# Fitting an antibody to a salmonid CARD protein

A surface that mixes charged and oily side chains poses a chemical problem: a binder has to cover the oily groups without stripping water from charges that it cannot pair. The target here, a CARD domain-containing protein from Salmoninae, offers such a surface on a mostly helical site. The binder is an antibody Fv. All structures and binding effects described here are computed, and none is measured.

Target sequence, possibly one domain of the protein: MAAEGLNKERVNMVKRLTEANIKCLVDILFSKNVINQFEKEAIMEAHGRADKARFLVDITYAKGERASELMITLLKEVDPTLYNDIFLRTDSMDCMDGSTVFNMR

Starting design: VH: QVQLVQSGAEVKKPGASVKVSCKASGYTFTNYTMHWVRQAPGQGLEWMGYINPKSGYTKYNEKFRGKATMTSDTSASTAYMELSSLRSDDTAVYYCARDGDDDEPFLYWGQGTTVTVSS VL: DIVMTQSPSTLSASVGDRVTITCKASQDIYDELAWYQQKPGKAPKLLISDADNLQSGVPSRFSGSGSGTEFTLTISSLQPDDFATYFCQQNAYILLTFGQGTKLEIK

Here is the predicted structure of the unmutated complex.
């Protein structure tokens, strides 16, 4: 489940999300009404990048499965390399499974 | 220097409520999350949740959802935790705690507030 | 939920002893483990963050090690001031959890 996937990778998200990644994800989540203005400000006004990342993950997780799924999908678009490193943990992209969700975008 | 000063001990009857305060000084109150941790007599530590004083955003350990309500007053640099419908097993020491500047978990603690619930 | 299991629950030791306390996580917490010391009637005190990062002002006889699911706190030469209860805590996951504690008593 996407929410549990987000929690499992919380450490990696907090350590590796850049300020730019966080701003971009927050702006899109806000524009799609997943987070409100109050939550956007709480994330972006936090002291330091790591706390911004924690609030982003924790707030999105609390919003439920669809919000968590959207954030993971948005990370794929915002930073495909980071998305692959965190959420695609295969040693290779399986050639026999070229029609996966990742390939079917 | 960072300081967290909590309100004094409380003795309550079952069914009552209590509001514990945690006054912060030595830092910008709204820049840091405030956590609450409980310790029942002779027991270990149990994380209750946190409040972001800037936004008012709260996250609760589900065990305490409906029991605890966390709020803050930014003008007083004070965090609050209210416990409702008190029972004897709510008897504990309650701490507020803040992370360090370099993500040290719970570097700063209040002195604790003893809440005793007895008939 | 991540269960943190400490062993032993109680440890009797003498001044000068080398003591080791272990903490086991029910799943991978990476290096996101902290150690606290607590004396009776006092708030916990952070000793070690990130498994092995000794906090400022903590004596060098304290050290931490481990990663993944198994962690240790070591006191190389026990001093009278070290008799206390010790807790581990993980902060890798949204629900923060503590170990049940290890009481270090004078023999």
């Amino acid at each position: 489940m996407a929410a549990e996937g987000l929690n499992k990778e919380r450490v990696n998200m907090v350590k590796r999300l850049t300020e730019a990644n966080i701003k971009c994800l927050v702006d899109i989540l806000f524009s799609k009404n997943v987070i409100n203005q109050f939550e956007k400000e709480a994330i972006m006004e936090a002291h330091g990048r790591a706390d911004k990342a924690r609030f982003l993950v924790d707030i999105t997780y609390a919003k439920g499965e669809r919000a968590s799924e959207l954030m993971i999908t948005l990370l794929k678009e915002v930073d495909p390399t980071l998305y692959n490193d965190i959420f695609l943990r295969t040693d290779s992209m399986d050639c026999m499974d070229g029609s996966t969700v990742f390939n079917m975008r | 220097q960072v300081q967290l000063v909590q309100s004094g001990a409380e003795v309550k009857k079952p069914g009552a409520s209590v509001k514990v305060s945690c006054k912060a000084s030595g830092y910008t109150f709204t820049n840091y999350t405030m956590h609450w941790v409980r310790q029942a007599p002779g027991q270990g530590l149990e994380w209750m949740g946190y409040i972001n004083p800037k936004s008012g955003y709260t996250k609760y350990n589900e065990k305490f959802r409906g029991k605890a309500t966390m709020t803050s007053d930014t003008s007083a640099s004070t965090a609050y935790m209210e416990l409702s419908s008190l029972r004897s097993d709510d008897t504990a020491v309650y701490y507020c705690a803040r992370d360090g500047d370099d993500d040290e978990p719970f570097l700063y603690w209040g002195q604790g507030t003893t809440v005793t619930v007895s008939s | 939920d991540i269960v943190m299991t400490q062993s032993p629950s109680t440890l009797s030791a003498s001044v000068g002893d080398r003591v080791t306390i272990t903490c086991k996580a029910s799943q991978d917490i990476y290096d996101e483990l902290a150690w606290y010391q607590q004396k009776p009637g006092k708030a916990p005190k952070l000793l070690i963050s990130d498994a092995d990062n000794l906090q400022s002002g903590v004596p060098s006889r304290f050290s931490g090690s481990g990663s993944g699911t198994e962690f240790t706190l070591t006191i190389s030469s026990l001093q009278p001031d070290d008799f206390a209860t010790y807790f581990c805590q993980q902060n890798a996951y949204i629900l923060l959890t503590f170990g049940q504690g290890t009481k270090l008593e004078i023999k």

Binder residues carry HC for the heavy chain or LC for the light chain, and residues without a prefix belong to the target. Numbering is sequential along each chain and follows no antibody scheme. Each mutant is made from the running best, initially the starting design, and compared with it.

## The heavy and light loops across the site

Q: What's the binding outcome of HC p.Asn31Ser/p.Tyr32His/p.Asp103Ile with LC p.Tyr30Ala?

A: A large predicted reduction. In the starting design, HC Asn31 rests against His47, which HC Tyr32 grazes, and LC Tyr30 covers Val11. HC Asp103, in CDR-H3, forms a salt bridge with Arg54 while lying near the like-charged Asp51. Isoleucine cannot pair with arginine, and alanine offers far less surface than tyrosine. Either could matter, but the mutant cannot be placed reliably on the target, and no single edit can be blamed.

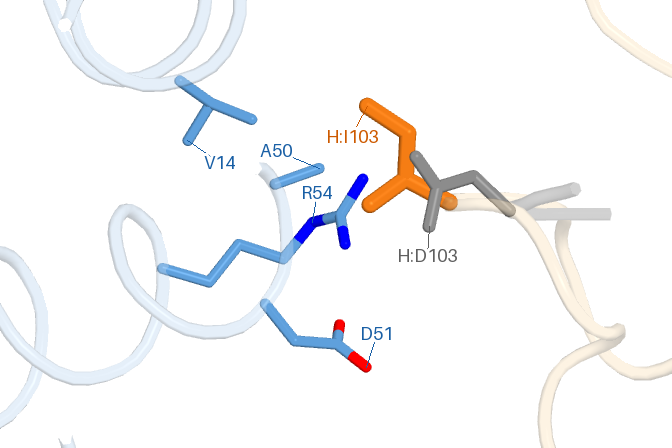
HC p.Asp103Ile is laid onto the earlier design's pose, with the old side chain gray, the new one orange, and target Val14, Ala50, Asp51 and Arg54 blue. Dashes in these pictures mark polar contacts in a single prediction; the text follows the consensus of the predictions, so the two can differ.

Q: Is HC p.Ser55Thr likely to make the binder stickier toward the target?

A: No, likely less sticky. This CDR-H2 serine sits against Phe38 and Ala42. Threonine adds a methyl group and touches Glu41 and Ala42, while HC Tyr32 gains a hydrogen bond to His47. In this setting, the new contacts may not repay the loss of Phe38.

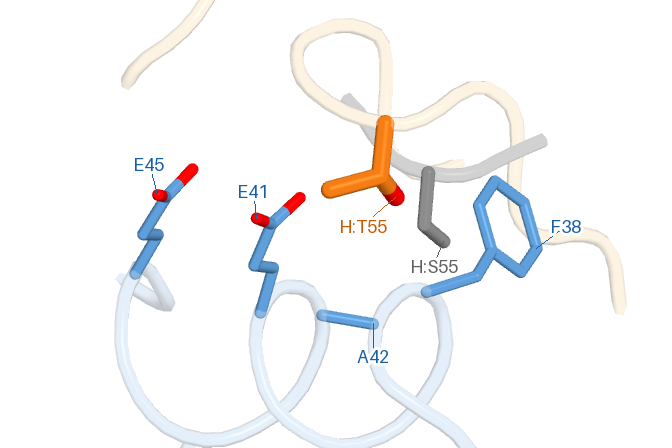
HC p.Ser55Thr is shown with target Phe38, Glu41, Ala42 and Glu45.

Q: Would you expect LC p.Ile94Ser to loosen this binder's hold on the target?

A: Yes, the predicted hold loosens. The CDR-L3 isoleucine lies against Asn7 and Tyr61, and its backbone hydrogen-bonds to Asn7. The smaller serine still bonds to Asn7 but gives up the packing, which seems to matter in the starting design.

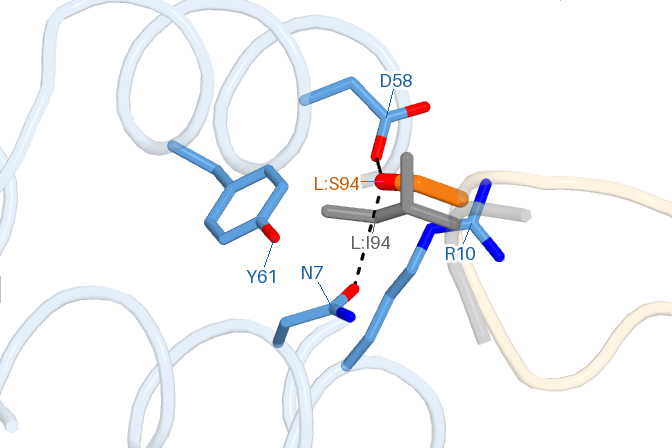
LC p.Ile94Ser is shown with target Asn7, Arg10, Asp58 and Tyr61.

Q: How would binding shift if the binder took on HC p.Lys54Asn/p.Tyr57Met/p.Asp103Tyr with LC p.Ile94His?

A: It would likely weaken greatly. The edits replace HC Lys54 against Glu45, HC Tyr57 against Ile59, the acidic partner of Arg54, and LC Ile94 against Asn7 and Tyr61. No dependable bound arrangement emerges, so contacts cannot show which change hurts most.

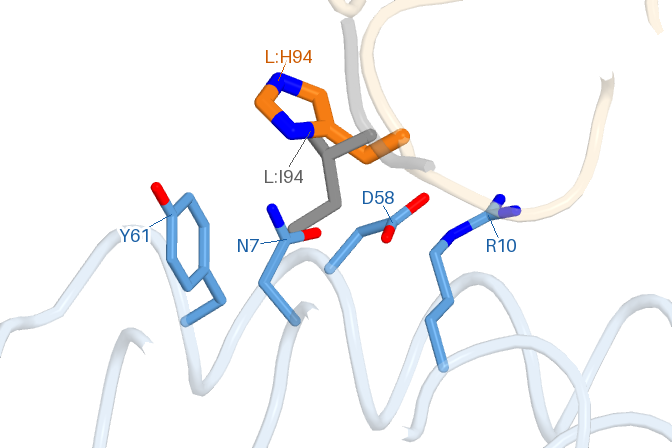
LC p.Ile94His is shown with target Asn7, Arg10, Asp58 and Tyr61.

Q: What's the binding outcome of LC p.Ile29Val?

A: A predicted improvement, and this mutant becomes the running best. Neither side chain at this CDR-L1 position touches the target consistently, so contacts do not explain the gain. Removing one carbon might adjust the loop that presents LC Tyr30 to Val11, and LC Asp31 and LC Glu32 to Lys15.

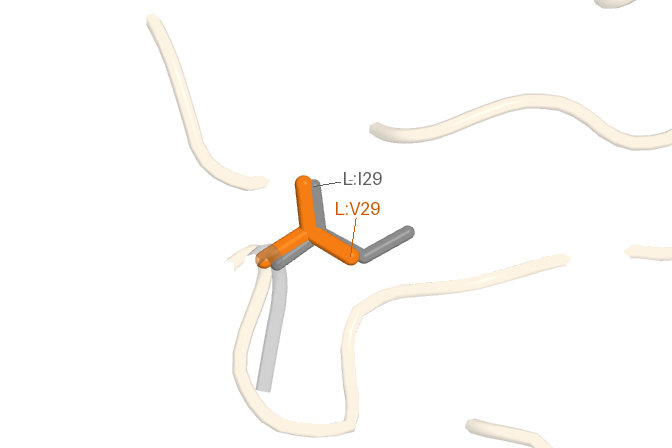
LC p.Ile29Val is shown with no target residue near enough to draw.

## Around target Ala42, His47 and Phe55

Q: Is HC p.Asn52Gln likely to make the binder stickier?

A: Yes, likely stickier, and the edit joins LC Val29 in the running best. Asparagine at this CDR-H2 position leans on Phe55. Glutamine, one methylene longer, keeps that contact, reaches Ala42 and hydrogen-bonds to its backbone. The added reach plausibly outweighs the loss of a hydrogen bond between HC Tyr50 and Asp58.

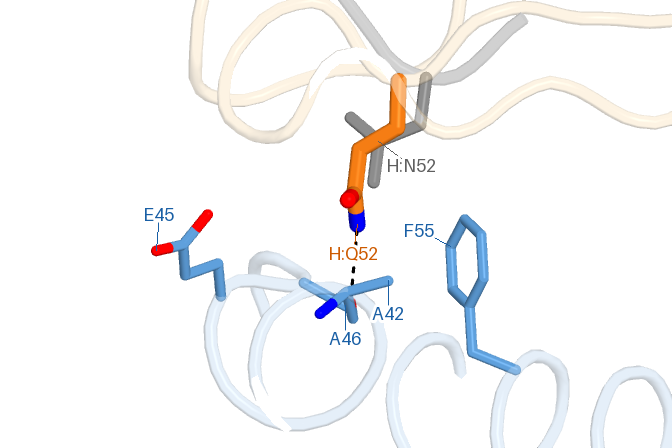
HC p.Asn52Gln is shown with target Ala42, Glu45, Ala46 and Phe55.

Q: Would you expect HC p.Asn31Asp to loosen the hold?

A: No, the predicted hold is about the same, and the edit is not kept. Aspartate resembles asparagine in size but carries a charge, and this CDR-H1 position now only brushes His47. Elsewhere, the backbone of LC Ala92 gains a hydrogen bond to Arg10. The changes may offset each other, or both may be minor.

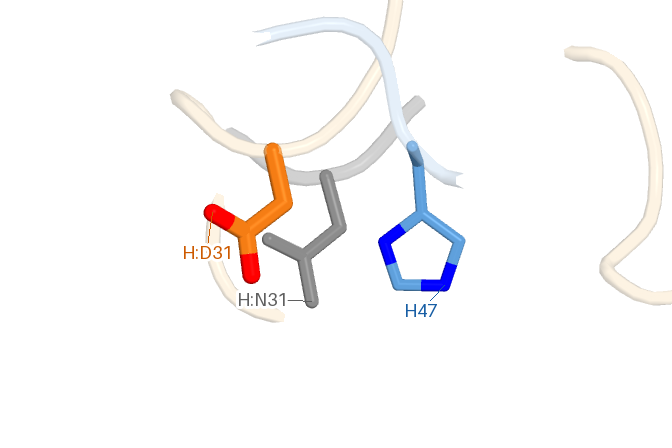
HC p.Asn31Asp is shown with target His47.

Q: How would binding shift with HC p.Gln52His?

A: It would likely weaken sharply. Histidine still touches Ala42 and Phe55 but loses the bond to the Ala42 backbone. Its neighbours shift too: HC Tyr57 leaves Phe38 and Ala42, and HC Ser55 trades Ala42 for Phe38. New contacts from HC Thr33 to Phe55 and, by salt bridge, from HC Lys54 to Glu45 do not compensate. Glutamine's long, flexible amide appears to fit in a way that neither shorter asparagine nor a rigid ring matches.

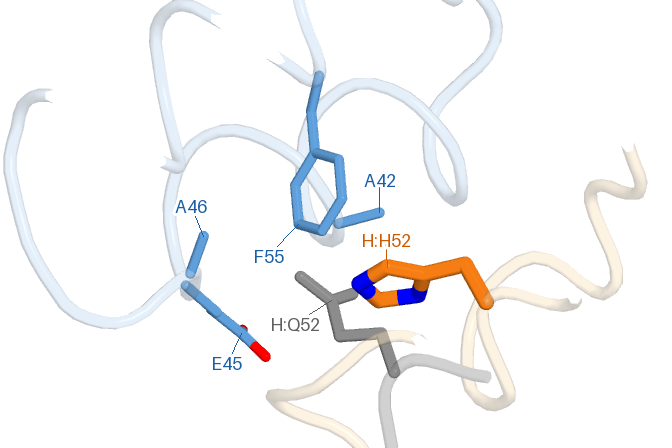
HC p.Gln52His is shown with target Ala42, Glu45, Ala46 and Phe55.

## The target's N-terminal stretch and the Phe55 patch

Q: What's the binding outcome of LC p.Tyr30Phe?

A: No meaningful shift is predicted, so tyrosine stays. In the running best, it covers Val11 and hydrogen-bonds to the backbone of Lys8. Phenylalanine lacks the hydroxyl and keeps only the Val11 contact. The bond seems to add little, perhaps because water can satisfy the same groups.

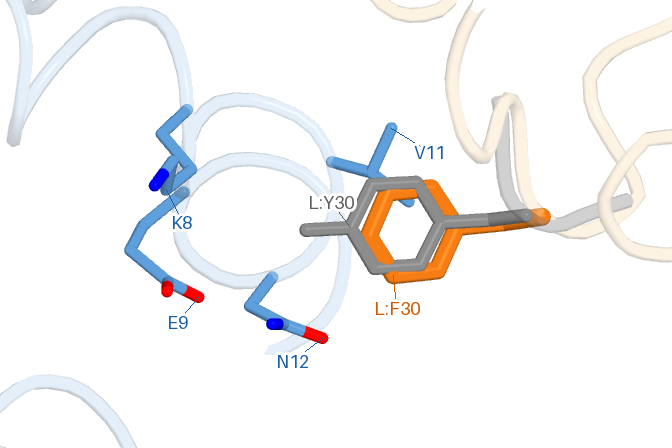
LC p.Tyr30Phe is shown with target Lys8, Glu9, Val11 and Asn12.

Q: Is HC p.Tyr32Phe/p.Ser55Thr with LC p.Asn91Ser/p.Ile94Ser likely to make the binder stickier?

A: Yes, likely stickier, and all four edits enter the running best. HC Phe32 drops a glancing contact with His47, and HC Thr55 lies against Glu41 and Glu45 instead of Ala42. LC Ser91 retains its backbone bond to Arg10, while LC Ser94 keeps Asp58 but releases Asn7 and Tyr61. Elsewhere, HC Lys54 gains a salt bridge to Glu45, HC Asp103 settles against Arg54, and the LC Ala92 backbone bonds to Arg10.

These indirect gains may explain the result, but no single edit can take the credit. HC p.Ser55Thr and LC p.Ile94Ser are each unfavorable alone in the starting design, so either their effects depend on context or their companions outweigh them.

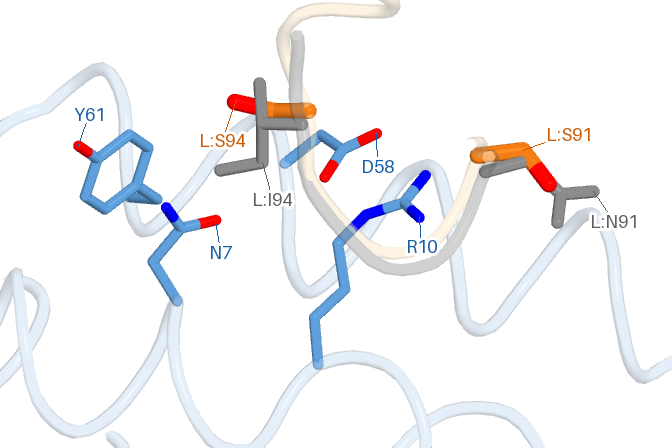
LC p.Asn91Ser/p.Ile94Ser is shown with target Asn7, Arg10, Asp58 and Tyr61.

Q: Would you expect HC p.Tyr50Ile to loosen the hold?

A: No, the modelled hold is essentially unchanged, and tyrosine stays. Both side chains meet Phe55, suggesting that this contact does not require a ring. HC Lys59 gains a salt bridge to Asp58 but approaches the like-charged Arg10. LC Ser94 picks up Tyr61, while HC Asp103 loses its packing against Arg54.

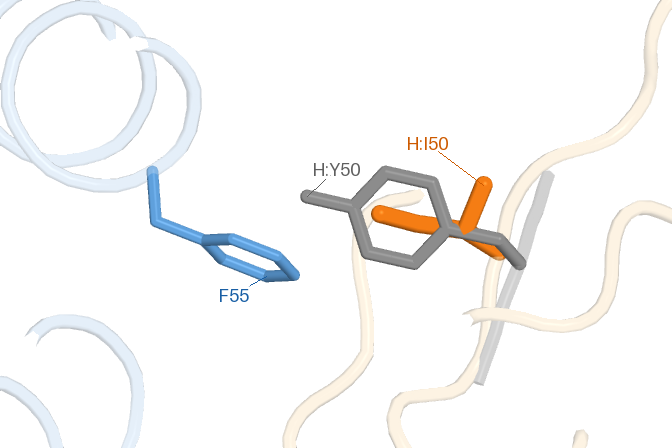
HC p.Tyr50Ile is shown with target Phe55.

Q: How would binding shift with HC p.Asn31Thr/p.Tyr50Trp and LC p.Tyr30Gln/p.Ser91Trp?

A: It would likely weaken greatly. The edited positions keep their respective partners, His47, Phe55, Val11 and Arg10, although LC Gln30 bonds to Asn12 in place of the Lys8 backbone. Elsewhere, HC Phe32 gains His47, but HC Tyr57 leaves Phe55, HC Asp103 no longer packs against Arg54, and HC Asp99 nears the like-charged Asp51. The bulky tryptophans may disturb the fit, though their effects are not isolated.

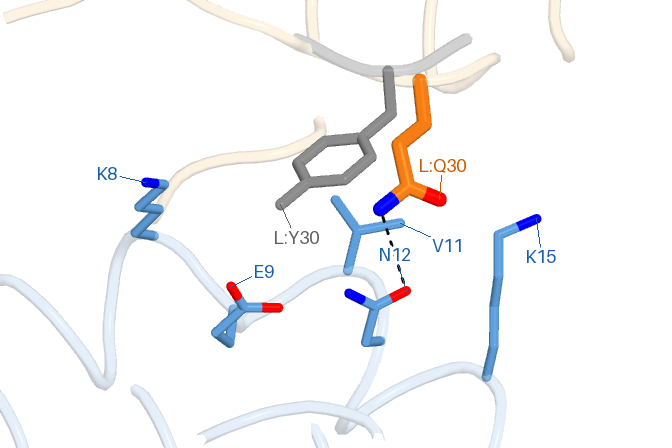
LC p.Tyr30Gln is shown with target Lys8, Glu9, Val11, Asn12 and Lys15.

Q: What's the binding outcome of HC p.Tyr57Met?

A: A predicted reduction. This CDR-H2 tyrosine spans a nonpolar patch made of Phe38, Ala42, Phe55 and Ile59. Methionine reaches all but Ile59, and packing is also lost between HC Thr55 and Glu41 and between HC Asp103 and Arg54. A broad, rigid ring probably covers this patch better than a slender, flexible chain.

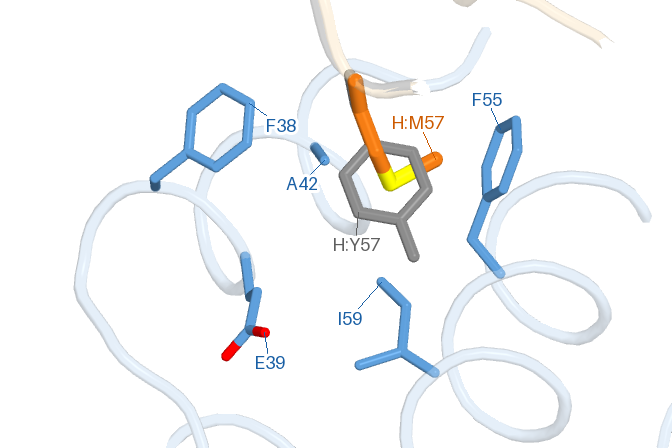
HC p.Tyr57Met is shown with target Phe38, Glu39, Ala42, Phe55 and Ile59.

Q: Is HC p.Asn31Asp/p.Tyr50Ala/p.Gly56Tyr/p.Tyr57Arg likely to make the binder stickier?

A: No, likely far less sticky. HC Asp31 keeps His47, but HC Ala50 loses Phe55, and HC Tyr56 finds no lasting partner where glycine skims Phe38. HC Arg57 retains only Ala42 from the nonpolar patch, and HC Asp103 again loses its packing against Arg54. Uncovering the patch is a plausible cause, though the loss cannot be divided among the edits.

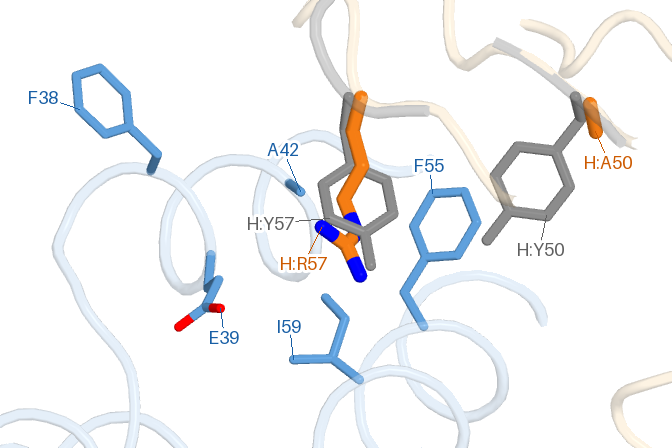
HC p.Tyr50Ala/p.Tyr57Arg is shown with target Phe38, Glu39, Ala42, Phe55 and Ile59.

## CDR-L3 beside target Asn7, Asp58 and Tyr61

Q: Would you expect LC p.Ser94Asn to loosen the hold?

A: No, the computed hold is about the same, so serine stays. Asparagine exchanges the Asp58 contact for Tyr61 and bonds to Asn7 through both backbone and side chain. HC Lys59 also pairs with Asp58. These polar contacts may only just repay the cost of shedding water.

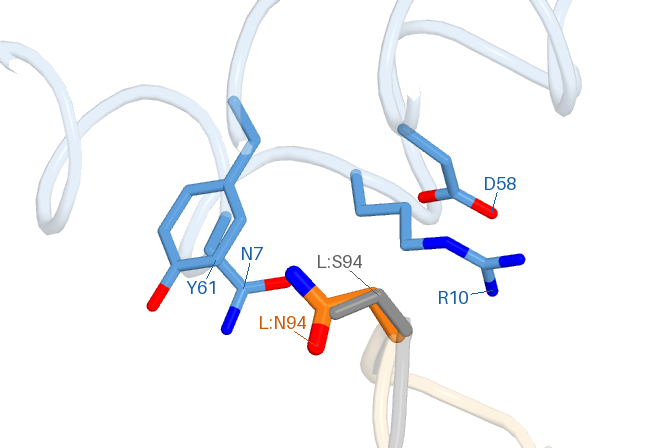
LC p.Ser94Asn is shown with target Asn7, Arg10, Asp58 and Tyr61.

Q: How would binding shift if the binder took on LC p.Ser94Val?

A: It would probably not shift, and the running best stands. Valine keeps Asp58 and restores isoleucine's packing against Asn7 and Tyr61, along with the backbone bond to Asn7. Contacts that seem useful in the starting design bring no evident gain in this one.

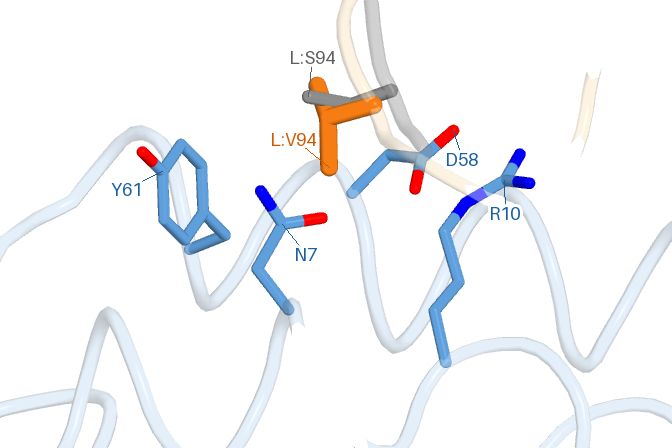
LC p.Ser94Val is shown with target Asn7, Arg10, Asp58 and Tyr61.

## The whole interface

The overall best carries HC p.Tyr32Phe/p.Asn52Gln/p.Ser55Thr and LC p.Ile29Val/p.Asn91Ser/p.Ile94Ser. It is predicted to bind far better than the starting design, and its interface is modelled with confidence.

Final design: VH: QVQLVQSGAEVKKPGASVKVSCKASGYTFTNFTMHWVRQAPGQGLEWMGYIQPKTGYTKYNEKFRGKATMTSDTSASTAYMELSSLRSDDTAVYYCARDGDDDEPFLYWGQGTTVTVSS VL: DIVMTQSPSTLSASVGDRVTITCKASQDVYDELAWYQQKPGKAPKLLISDADNLQSGVPSRFSGSGSGTEFTLTISSLQPDDFATYFCQQSAYSLLTFGQGTKLEIK

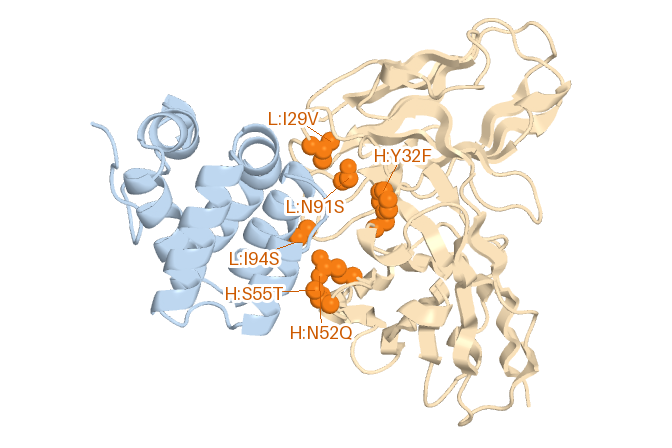
The final complex shows the target in pale blue and the binder in pale orange, with side chains that differ from the start as orange spheres.

The predictions favor a CDR-H2 that covers the target's nonpolar patch. The clearest preferences are glutamine at HC 52, reaching the Ala42 backbone, and tyrosine's broad ring at HC 57, spanning Phe38, Ala42, Phe55 and Ile59. At HC 50, either tyrosine or isoleucine serves against Phe55.

Around that patch, the favored design pairs charges: HC Lys54 with Glu45, HC Asp103 with Arg54, and LC Asp31 and LC Glu32 with Lys15, although no mutant tests these pairs alone. The light chain also supplies a ring at LC 30 against Val11, with or without a hydroxyl, backbone bonds from LC 91 and LC 92 to Arg10, and LC Tyr93 against Asn7 and Lys8. Valine is preferred to isoleucine at LC 29, while LC 94 accepts serine, asparagine or valine in the final setting.

The predictions disfavor histidine at HC 52, methionine at HC 57, and combinations that uncover the nonpolar patch, add several bulky side chains or remove the acidic partner of Arg54.